# Side-chain choices for a minibinder against a MADF domain-containing protein

An aspartate on one helix of the target, a MADF domain-containing protein, places a negative charge next to a patch of aromatic and aliphatic side chains. An 89-residue minibinder meets this site with its first two helices. The structures and binding effects described here all come from computation, and none has been measured.

Target sequence: MTKTVKSGGKQIENEYNEKLIAAVQERPPLYDCRLPLKSRNNLKKEALWKEVANIVQGDDDCDRVRKRWTQLRDSYVKARRKKRQYIPSGSAAAAADELKNTKFSFTWFNQLQFLDDVLQQVP

Starting binder: SMSPEELREEKIYLLNHEIYRMLNILYTIARRMKSKEAQRTYDELMAEVKEVKRKNLLEGFEIFYEKLKRILEYWEREYEKWKKEQANQ

Structure prediction before any mutation:
Amino acid sequence: MTKTVKSGGKQIENEYNEKLIAAVQERPPLYDCRLPLKSRNNLKKEALWKEVANIVQGDDDCDRVRKRWTQLRDSYVKARRKKRQYIPSGSAAAAADELKNTKFSFTWFNQLQFLDDVLQQVP
Amino acid sequence: SMSPEELREEKIYLLNHEIYRMLNILYTIARRMKSKEAQRTYDELMAEVKEVKRKNLLEGFEIFYEKLKRILEYWEREYEKWKKEQANQ
């Protein structure tokens, strides 16, 4: 068996991120600011993060899953803003779609699009 | 008690949540299988859901949800076949 530490590490990281994204997506109080504040209080969010840690890692280390989620969400927000800032309103839509496919790739962009409903849009 | 509009908005919220969950499963299947057909199907459905959201009609979400459900059921069966083929290699 040929060992490629780089390849094996990438596979494990991808599986971790896929599980994390799915687990957070299933728990709207962790990301959806449109929900009532009572459903999003710290105690309820801590319980939900504990569920995520158990699903993704098999443990109660909420800090690790929270930190990774923050990194993914921040990367998505940055990627989304770059795509929107580059595309002026109006007649360039077809060219803009082509550019989106080639220039602004973020590995998890497609799986994080559920966040668009809760992200503030720049006018 | 909910007004009719509040009930409609709640149903749309729940459908939209389930739609995105199922779209993410389809995307994961497409990437794992490296299937161009599944990827193309995902891309088309993502474009379609943007139009469903723009119209913001409960019936539009219900129809799209049922369409997506049938498509995902097909690809889940194809993914299970593909996994069996990988195990035999």
């Amino acid at each position: 068996m040929t060992k490629t530490v780089k390849s094996g590490g990438k596979q494990i990281e991808n599986e971790y991120n896929e599980k994390l994204i799915a687990a957070v997506q299933e728990r709207p109080p962790l990301y959806d600011c449109r929900l009532p504040l009572k459903s999003r209080n710290n105690l309820k969010k801590e319980a939900l993060w504990k569920e995520v840690a158990n699903i993704v890692q098999g443990d109660d280390d909420c800090d690790r899953v929270r930190k990774r989620w923050t990194q993914l969400r921040d990367s998505y927000v940055k990627a989304r803003r770059k795509k929107r800032q580059y595309i002026p309103s109006g007649s360039a839509a077809a060219a803009a779609d082509e550019l989106k496919n080639t220039k602004f790739s973020f590995t998890w962009f497609n799986q994080l699009q559920f966040l668009d409903d809760v992200l503030q849009q720049v006018p | 008690s909910m007004s009719p509009e509040e009930l409609r908005e709640e149903k749309i919220y729940l459908l939209n949540h389930e739609i995105y969950r199922m779209l993410n499963i389809l995307y994961t299947i497409a990437r794992r299988m490296k299937s161009k057909e599944a990827q193309r199907t995902y891309d088309e459905l993502m474009a379609e859901v943007k139009e469903v959201k723009r119209k913001n009609l409960l019936e539009g979400f219900e129809i799209f949800y049922e369409k997506l459900k049938r498509i995902l059921e097909y690809w889940e069966r194809e993914y299970e076949k593909w996994k069996k083929e990988q195990a035999n290699q």

The aspartate is target Asp117, which initially pairs with binder Asn16 and Lys53. The binder's first helix runs from Tyr13, beside the target's Asp32 loop, to Arg31 and Arg32, opposite target Glu18. Each mutant is made from the best design so far and compared with it.

## The second helix and the surface around target Asp117

Val49Phe, in the second helix, is predicted to bind better. Neither side chain keeps a steady contact with the target, so the contacts do not explain the gain, although the larger ring might improve the binder's own packing. Phe49 is carried forward.

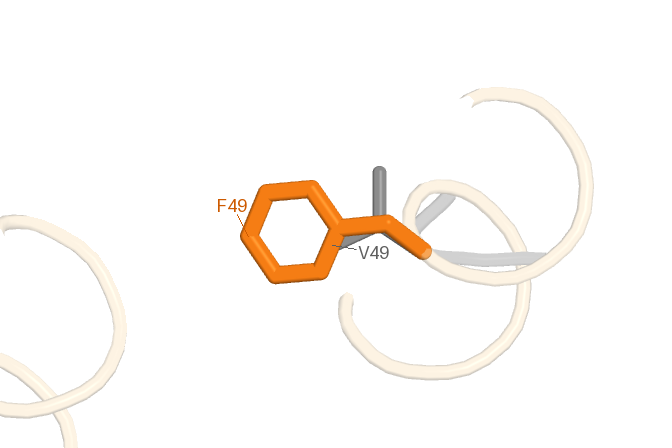
Val49Phe is shown with the old side chain in gray and the new in orange; target residues, blue in other close-ups, are too distant to appear. Only one of the repeated predictions is pictured each time, with dashes for its possible hydrogen bonds; the description keeps to bonds found in a majority of the models.

With Lys53Leu, one turn further along, the modelled interaction gets weaker. Lysine forms a salt bridge with target Asp117, whereas leucine only grazes it. The missing charge is the likely cause, and Lys53 stays.

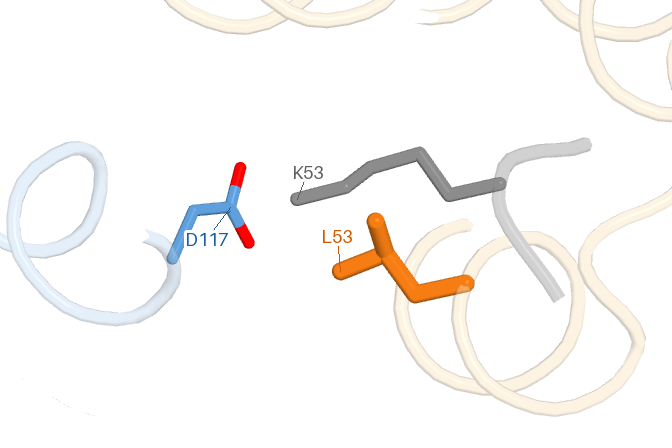
Lys53Leu is shown beside target Asp117.

Tyr20Val/Tyr27Phe changes two first-helix tyrosines, and predicted affinity falls sharply. Tyr20 rests against target Gln113 and Phe114, while Tyr27 lies over Asn110 and Gln111 and hydrogen-bonds to Asn110. The mutant cannot be placed reliably on the target, and the lost ring, the lost hydroxyl or both could be responsible.

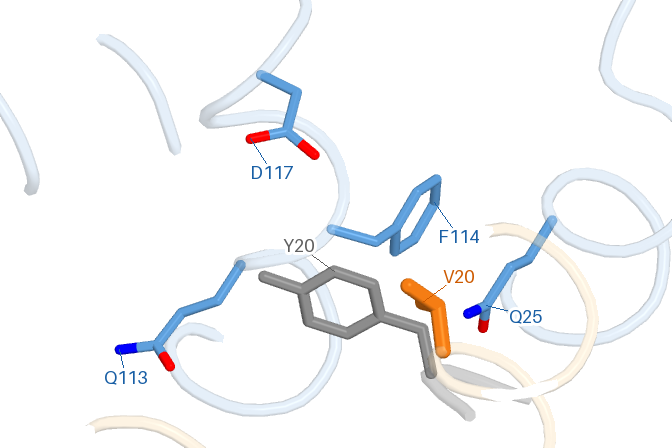
Tyr20Val is shown with target Gln25, Gln113, Phe114 and Asp117.

Arg32Ile/Lys53Ser is predicted to be very damaging. It removes the positive charges that pair with target Glu18 and Asp117, and again no dependable binding arrangement emerges. These salt bridges may help orient the helices, but their shares of the loss cannot be separated.

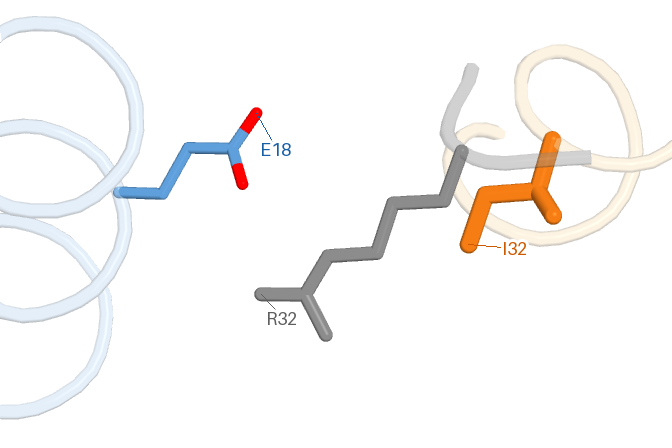
Arg32Ile is shown opposite target Glu18.

## The middle of the first helix

His17Gln leaves predicted binding essentially unchanged. Histidine touches target Pro28 and hydrogen-bonds to the backbone of Gln25. The glutamine mutant has a backbone hydrogen bond with Gln25 and a new bond to target Tyr31, while binder Arg21 gains contact with Glu26. These gains appear to offset the lost proline contact, and His17 is kept.

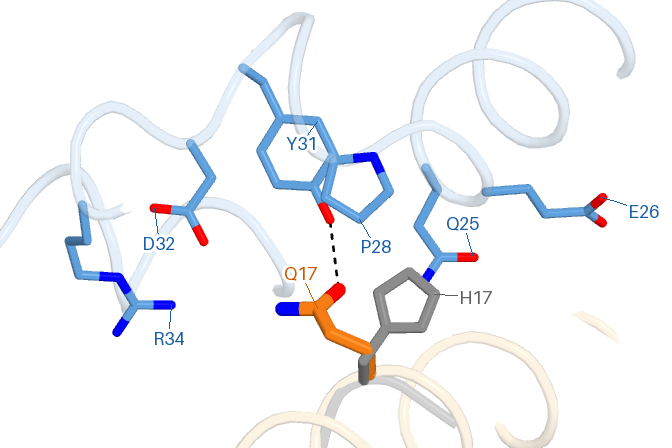
His17Gln is shown among target residues including Gln25, Pro28 and Tyr31.

For Asn24His/Arg32Tyr, predicted binding is greatly reduced. Asn24 hydrogen-bonds to target Gln25 and the backbone of Gln111, whereas histidine merely leans against Gln111. Tyr32 still reaches target Glu18, but a hydrogen bond replaces the salt bridge. Either loss of polar complementarity could matter.

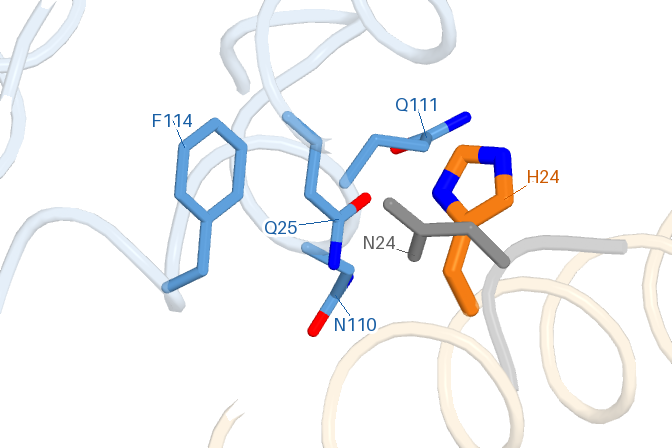
Asn24His is shown with target Gln25, Asn110, Gln111 and Phe114.

Tyr20Trp/Lys53Gln is predicted to bind far worse. The binder shifts, so that Trp20 meets target Lys67 and Gln71 instead of Gln113 and Phe114. Gln53 finds no lasting partner, and binder Tyr42 leaves target Asn110. The bulkier ring, the absent salt bridge to Asp117 or both may unsettle the original placement.

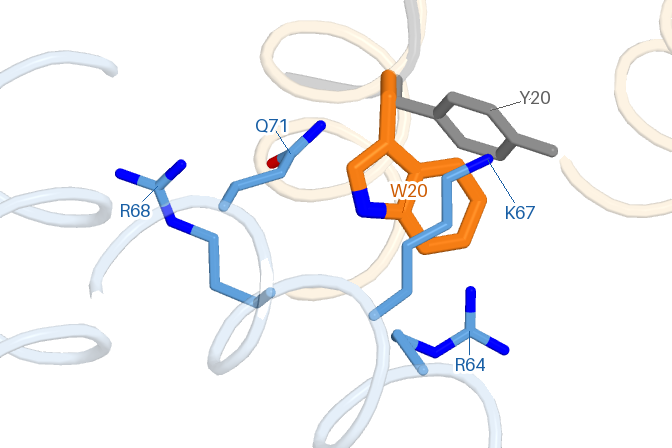
Tyr20Trp is shown near target Arg64, Lys67, Arg68 and Gln71, with the old binder laid onto the new pose.

## The target's Asp32 loop and neighbouring Pro28

With Tyr13Trp/Tyr42Lys, the modelled interaction gets much weaker. In the best design so far, Tyr13 hydrogen-bonds to target Asp32 and lies against Arg34, whereas tryptophan sits against Pro28 and Leu35 without that bond. On the second helix, Lys42 trades tyrosine's packing against target Asn110 for hydrogen bonds to its backbone and to Gln113. Binder Arg31 also gains contact with target Trp108, and Tyr27 loses its bond to Asn110. The new contacts apparently fail to compensate, though neither substitution can be singled out.

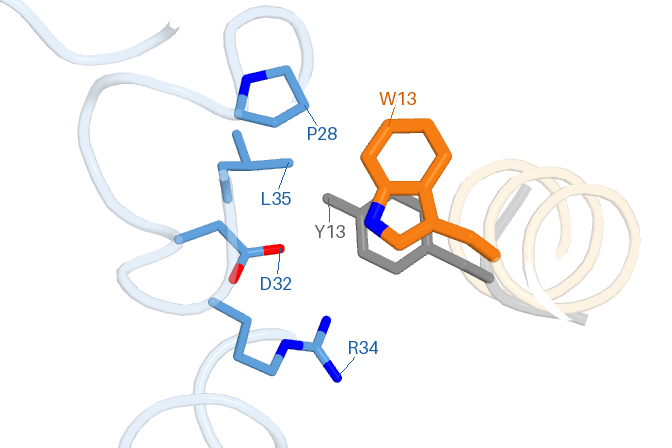
Tyr13Trp is shown with target Pro28, Asp32, Arg34 and Leu35.

Tyr13Arg alone makes predicted affinity fall steeply. Arginine might seem a natural partner for target Asp32, but it only contacts Leu35. Tyrosine probably suits this spot because its rigid ring presents a hydroxyl to Asp32 without bringing a positive charge near target Arg34.

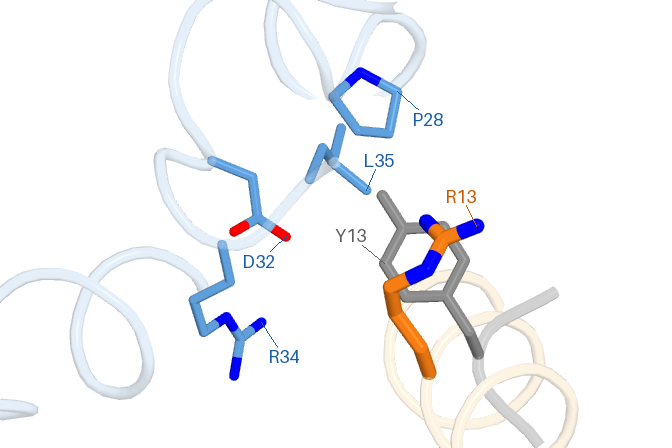
Tyr13Arg is shown beside target Pro28, Asp32, Arg34 and Leu35.

Tyr13Thr/Tyr27His is predicted to be strongly damaging. The short threonine loses hold of the target loop, while His27 preserves tyrosine's contacts with Asn110 and Gln111. Binder His17 loses its hydrogen bond to target Gln25, and Tyr20 gains a backbone bond there. This points toward position 13, although the pair does not isolate it.

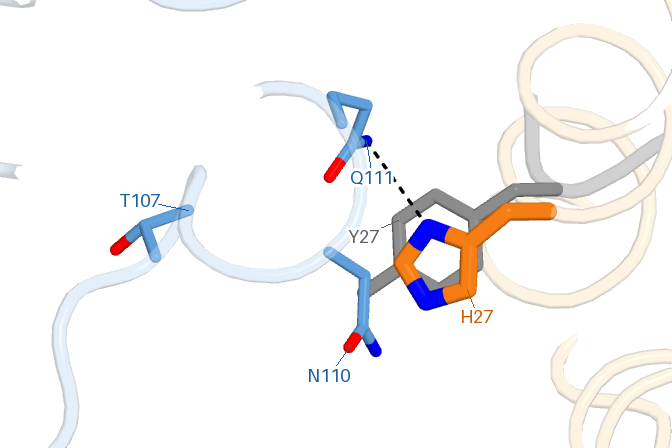
Tyr27His is shown with target Thr107, Asn110 and Gln111.

With His17Trp/Arg31Gln, predicted binding is improved. Tryptophan keeps the contact with target Pro28 and extends across Tyr31, Phe114, Asp117 and Val118. Binder Tyr20 leaves target Gln113 to lie against Asp117 and hydrogen-bond to it, also gaining a backbone bond to Gln25, while Tyr42 loses contact with Asn110.

Binder Arg31 already lacks its initial salt bridge at this stage, and Gln31 has no steady partner either. Covering a largely hydrophobic patch with the indole is therefore a plausible explanation, but neither substitution is tested alone. Both are carried forward.

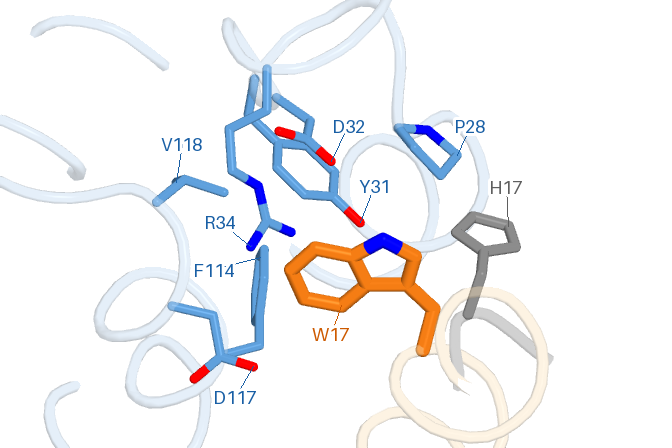
His17Trp is shown among target residues including Pro28, Tyr31, Phe114, Asp117 and Val118.

## Target Asn110 and Gln111, and the binder's tail

Tyr27Trp is predicted to be tolerated, with no clear gain, so tyrosine stays. Both rings lie over target Asn110 and Gln111. Tyr27 no longer hydrogen-bonds to Asn110 in the best design so far, which may explain why its hydroxyl is dispensable.

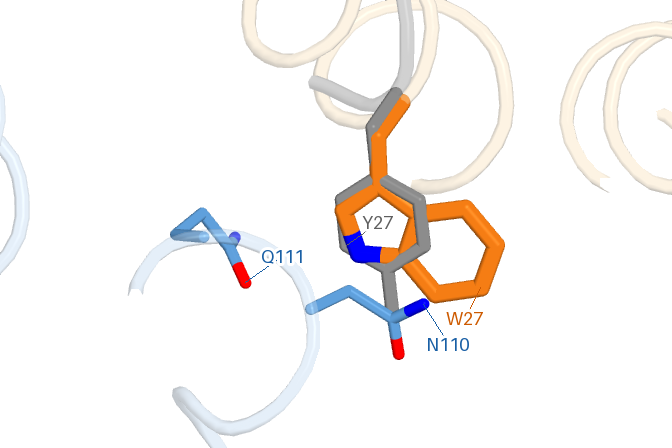
Tyr27Trp is shown with target Asn110 and Gln111.

For Tyr27Lys/Gln89Leu, predicted affinity falls a long way. The binder adopts a different placement, with Lys27 against target Arg64 instead of Asn110 and Gln111. Position 89, at the binder's C-terminus, has no steady target contact in either form. The flexible, charged lysine is thus the likelier cause, though that is an inference.

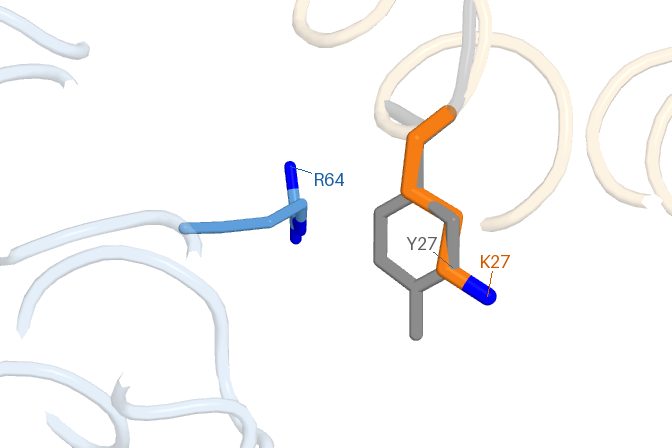
Tyr27Lys is shown near target Arg64, with the old binder laid onto the new pose.

Gln89Val leaves predicted binding about the same and is not kept. Neither residue engages the target consistently, as expected of a tail lying outside the interface.

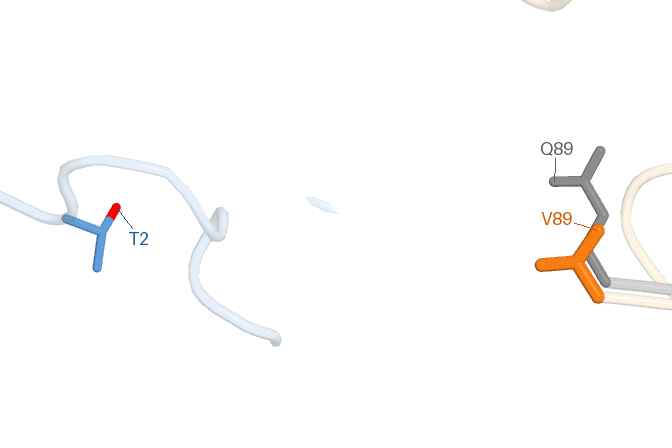
Gln89Val is shown with target Thr2.

Tyr27Ile makes the modelled interaction stronger and is carried forward. Isoleucine covers the same target residues, Asn110 and Gln111, so the differences lie elsewhere. Binder Gln31 gains a hydrogen bond to target Gln111, Tyr42 returns to Asn110, and Trp17 gains a backbone bond to Gln25. Meanwhile binder Tyr20 and Asn24 lose their bonds to Gln25, and Tyr13 loses its packing against Asp32. The compact, branched side chain may let the helices settle more favorably.

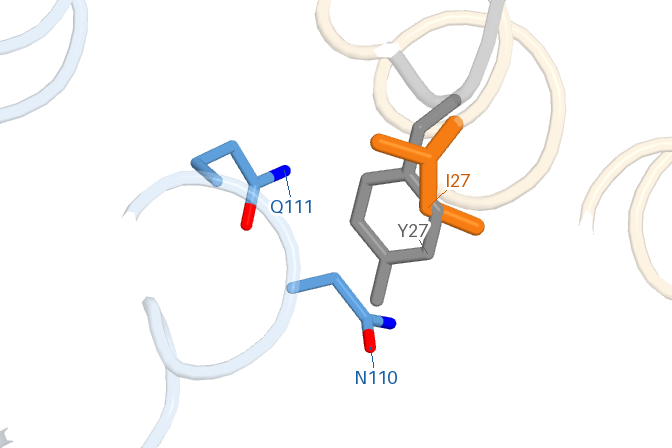
Tyr27Ile is shown beside target Asn110 and Gln111.

## The binder's partners for target Gln111 and Asp117

Gln31Trp/Lys53Met is predicted to bind much worse. The hydrogen bond to target Gln111 and the salt bridge to Asp117 both disappear. The binder docks differently, with Trp31 against target Glu51 and Asn54 and Met53 just brushing Glu15.

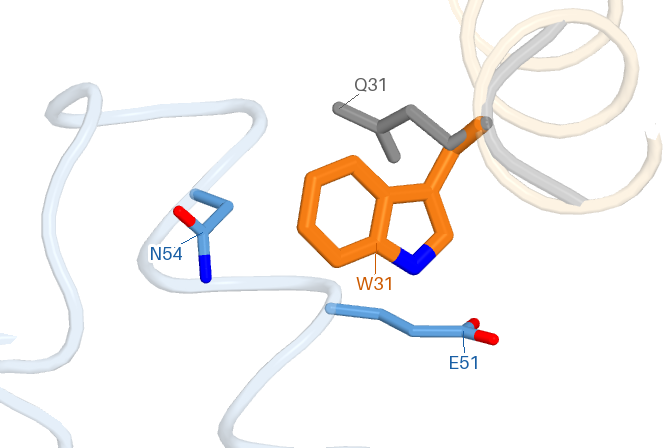
Gln31Trp is shown near target Glu51 and Asn54, with the old binder laid onto the new pose.

With Lys53Met alone, predicted binding is also greatly reduced. The binder again sits differently, and methionine has no stable target contact. This substitution is thus enough for a large loss, leaving the effect of Trp31 unknown. Methionine approaches lysine's length but, like leucine, lacks its charge, which suggests that pairing with target Asp117 is what matters.

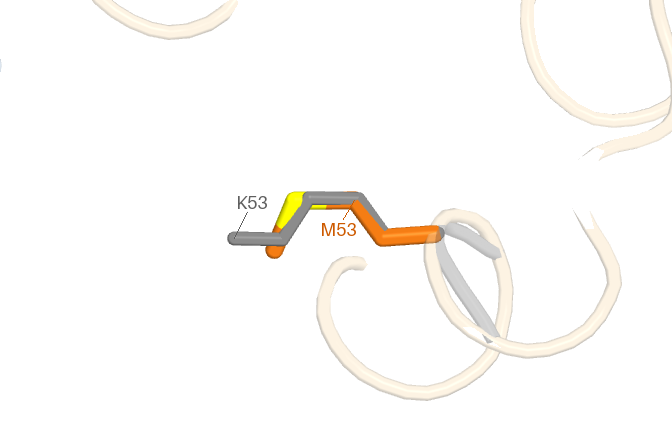
Lys53Met is shown with the old binder laid onto the new pose and no target residue near enough to draw.

## The interface as a whole

The best design overall carries His17Trp/Tyr27Ile/Arg31Gln/Val49Phe. It is predicted to bind far better than the starting binder, and its interface is modelled with confidence.

Final binder: SMSPEELREEKIYLLNWEIYRMLNILITIAQRMKSKEAQRTYDELMAEFKEVKRKNLLEGFEIFYEKLKRILEYWEREYEKWKKEQANQ

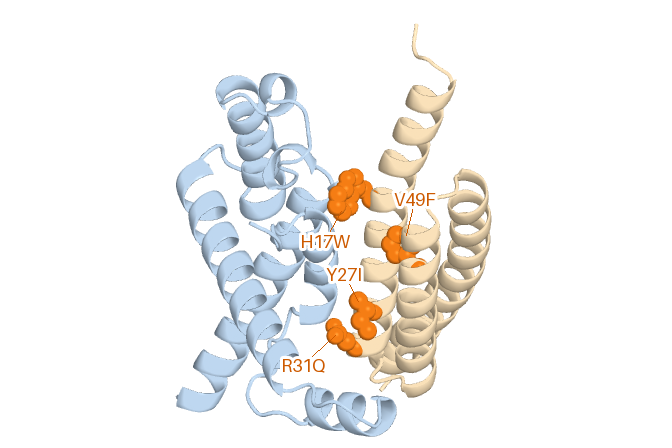
The final complex is shown with the target in pale blue, the binder in pale orange and the side chains that differ from the start as orange spheres.

The predictions favor a binder with aromatic rings at the centre of the site and specific polar partners around them. Trp17 covers target Pro28, Tyr31, Phe114 and Val118, with Tyr20 also against Phe114. Target Asp117 takes a positive charge from Lys53 and hydrogen bonds from Asn16 and Tyr20, while Tyr13 supplies a neutral donor to target Asp32. Over target Asn110 and Gln111, a compact hydrophobic residue is preferred at binder position 27, surrounded by hydrogen-bonding Asn24, Thr28, Gln31 and Tyr42. Binder Arg32 pairs with target Glu18, and Phe49 seems to help indirectly.

The clearest things to avoid, on these predictions, are an uncharged residue at binder position 53 and the loss of tyrosine at 13. Replacing Tyr20, Asn24, Arg32 or Tyr42, or putting lysine at 27, also looks risky, although that evidence comes only from paired substitutions.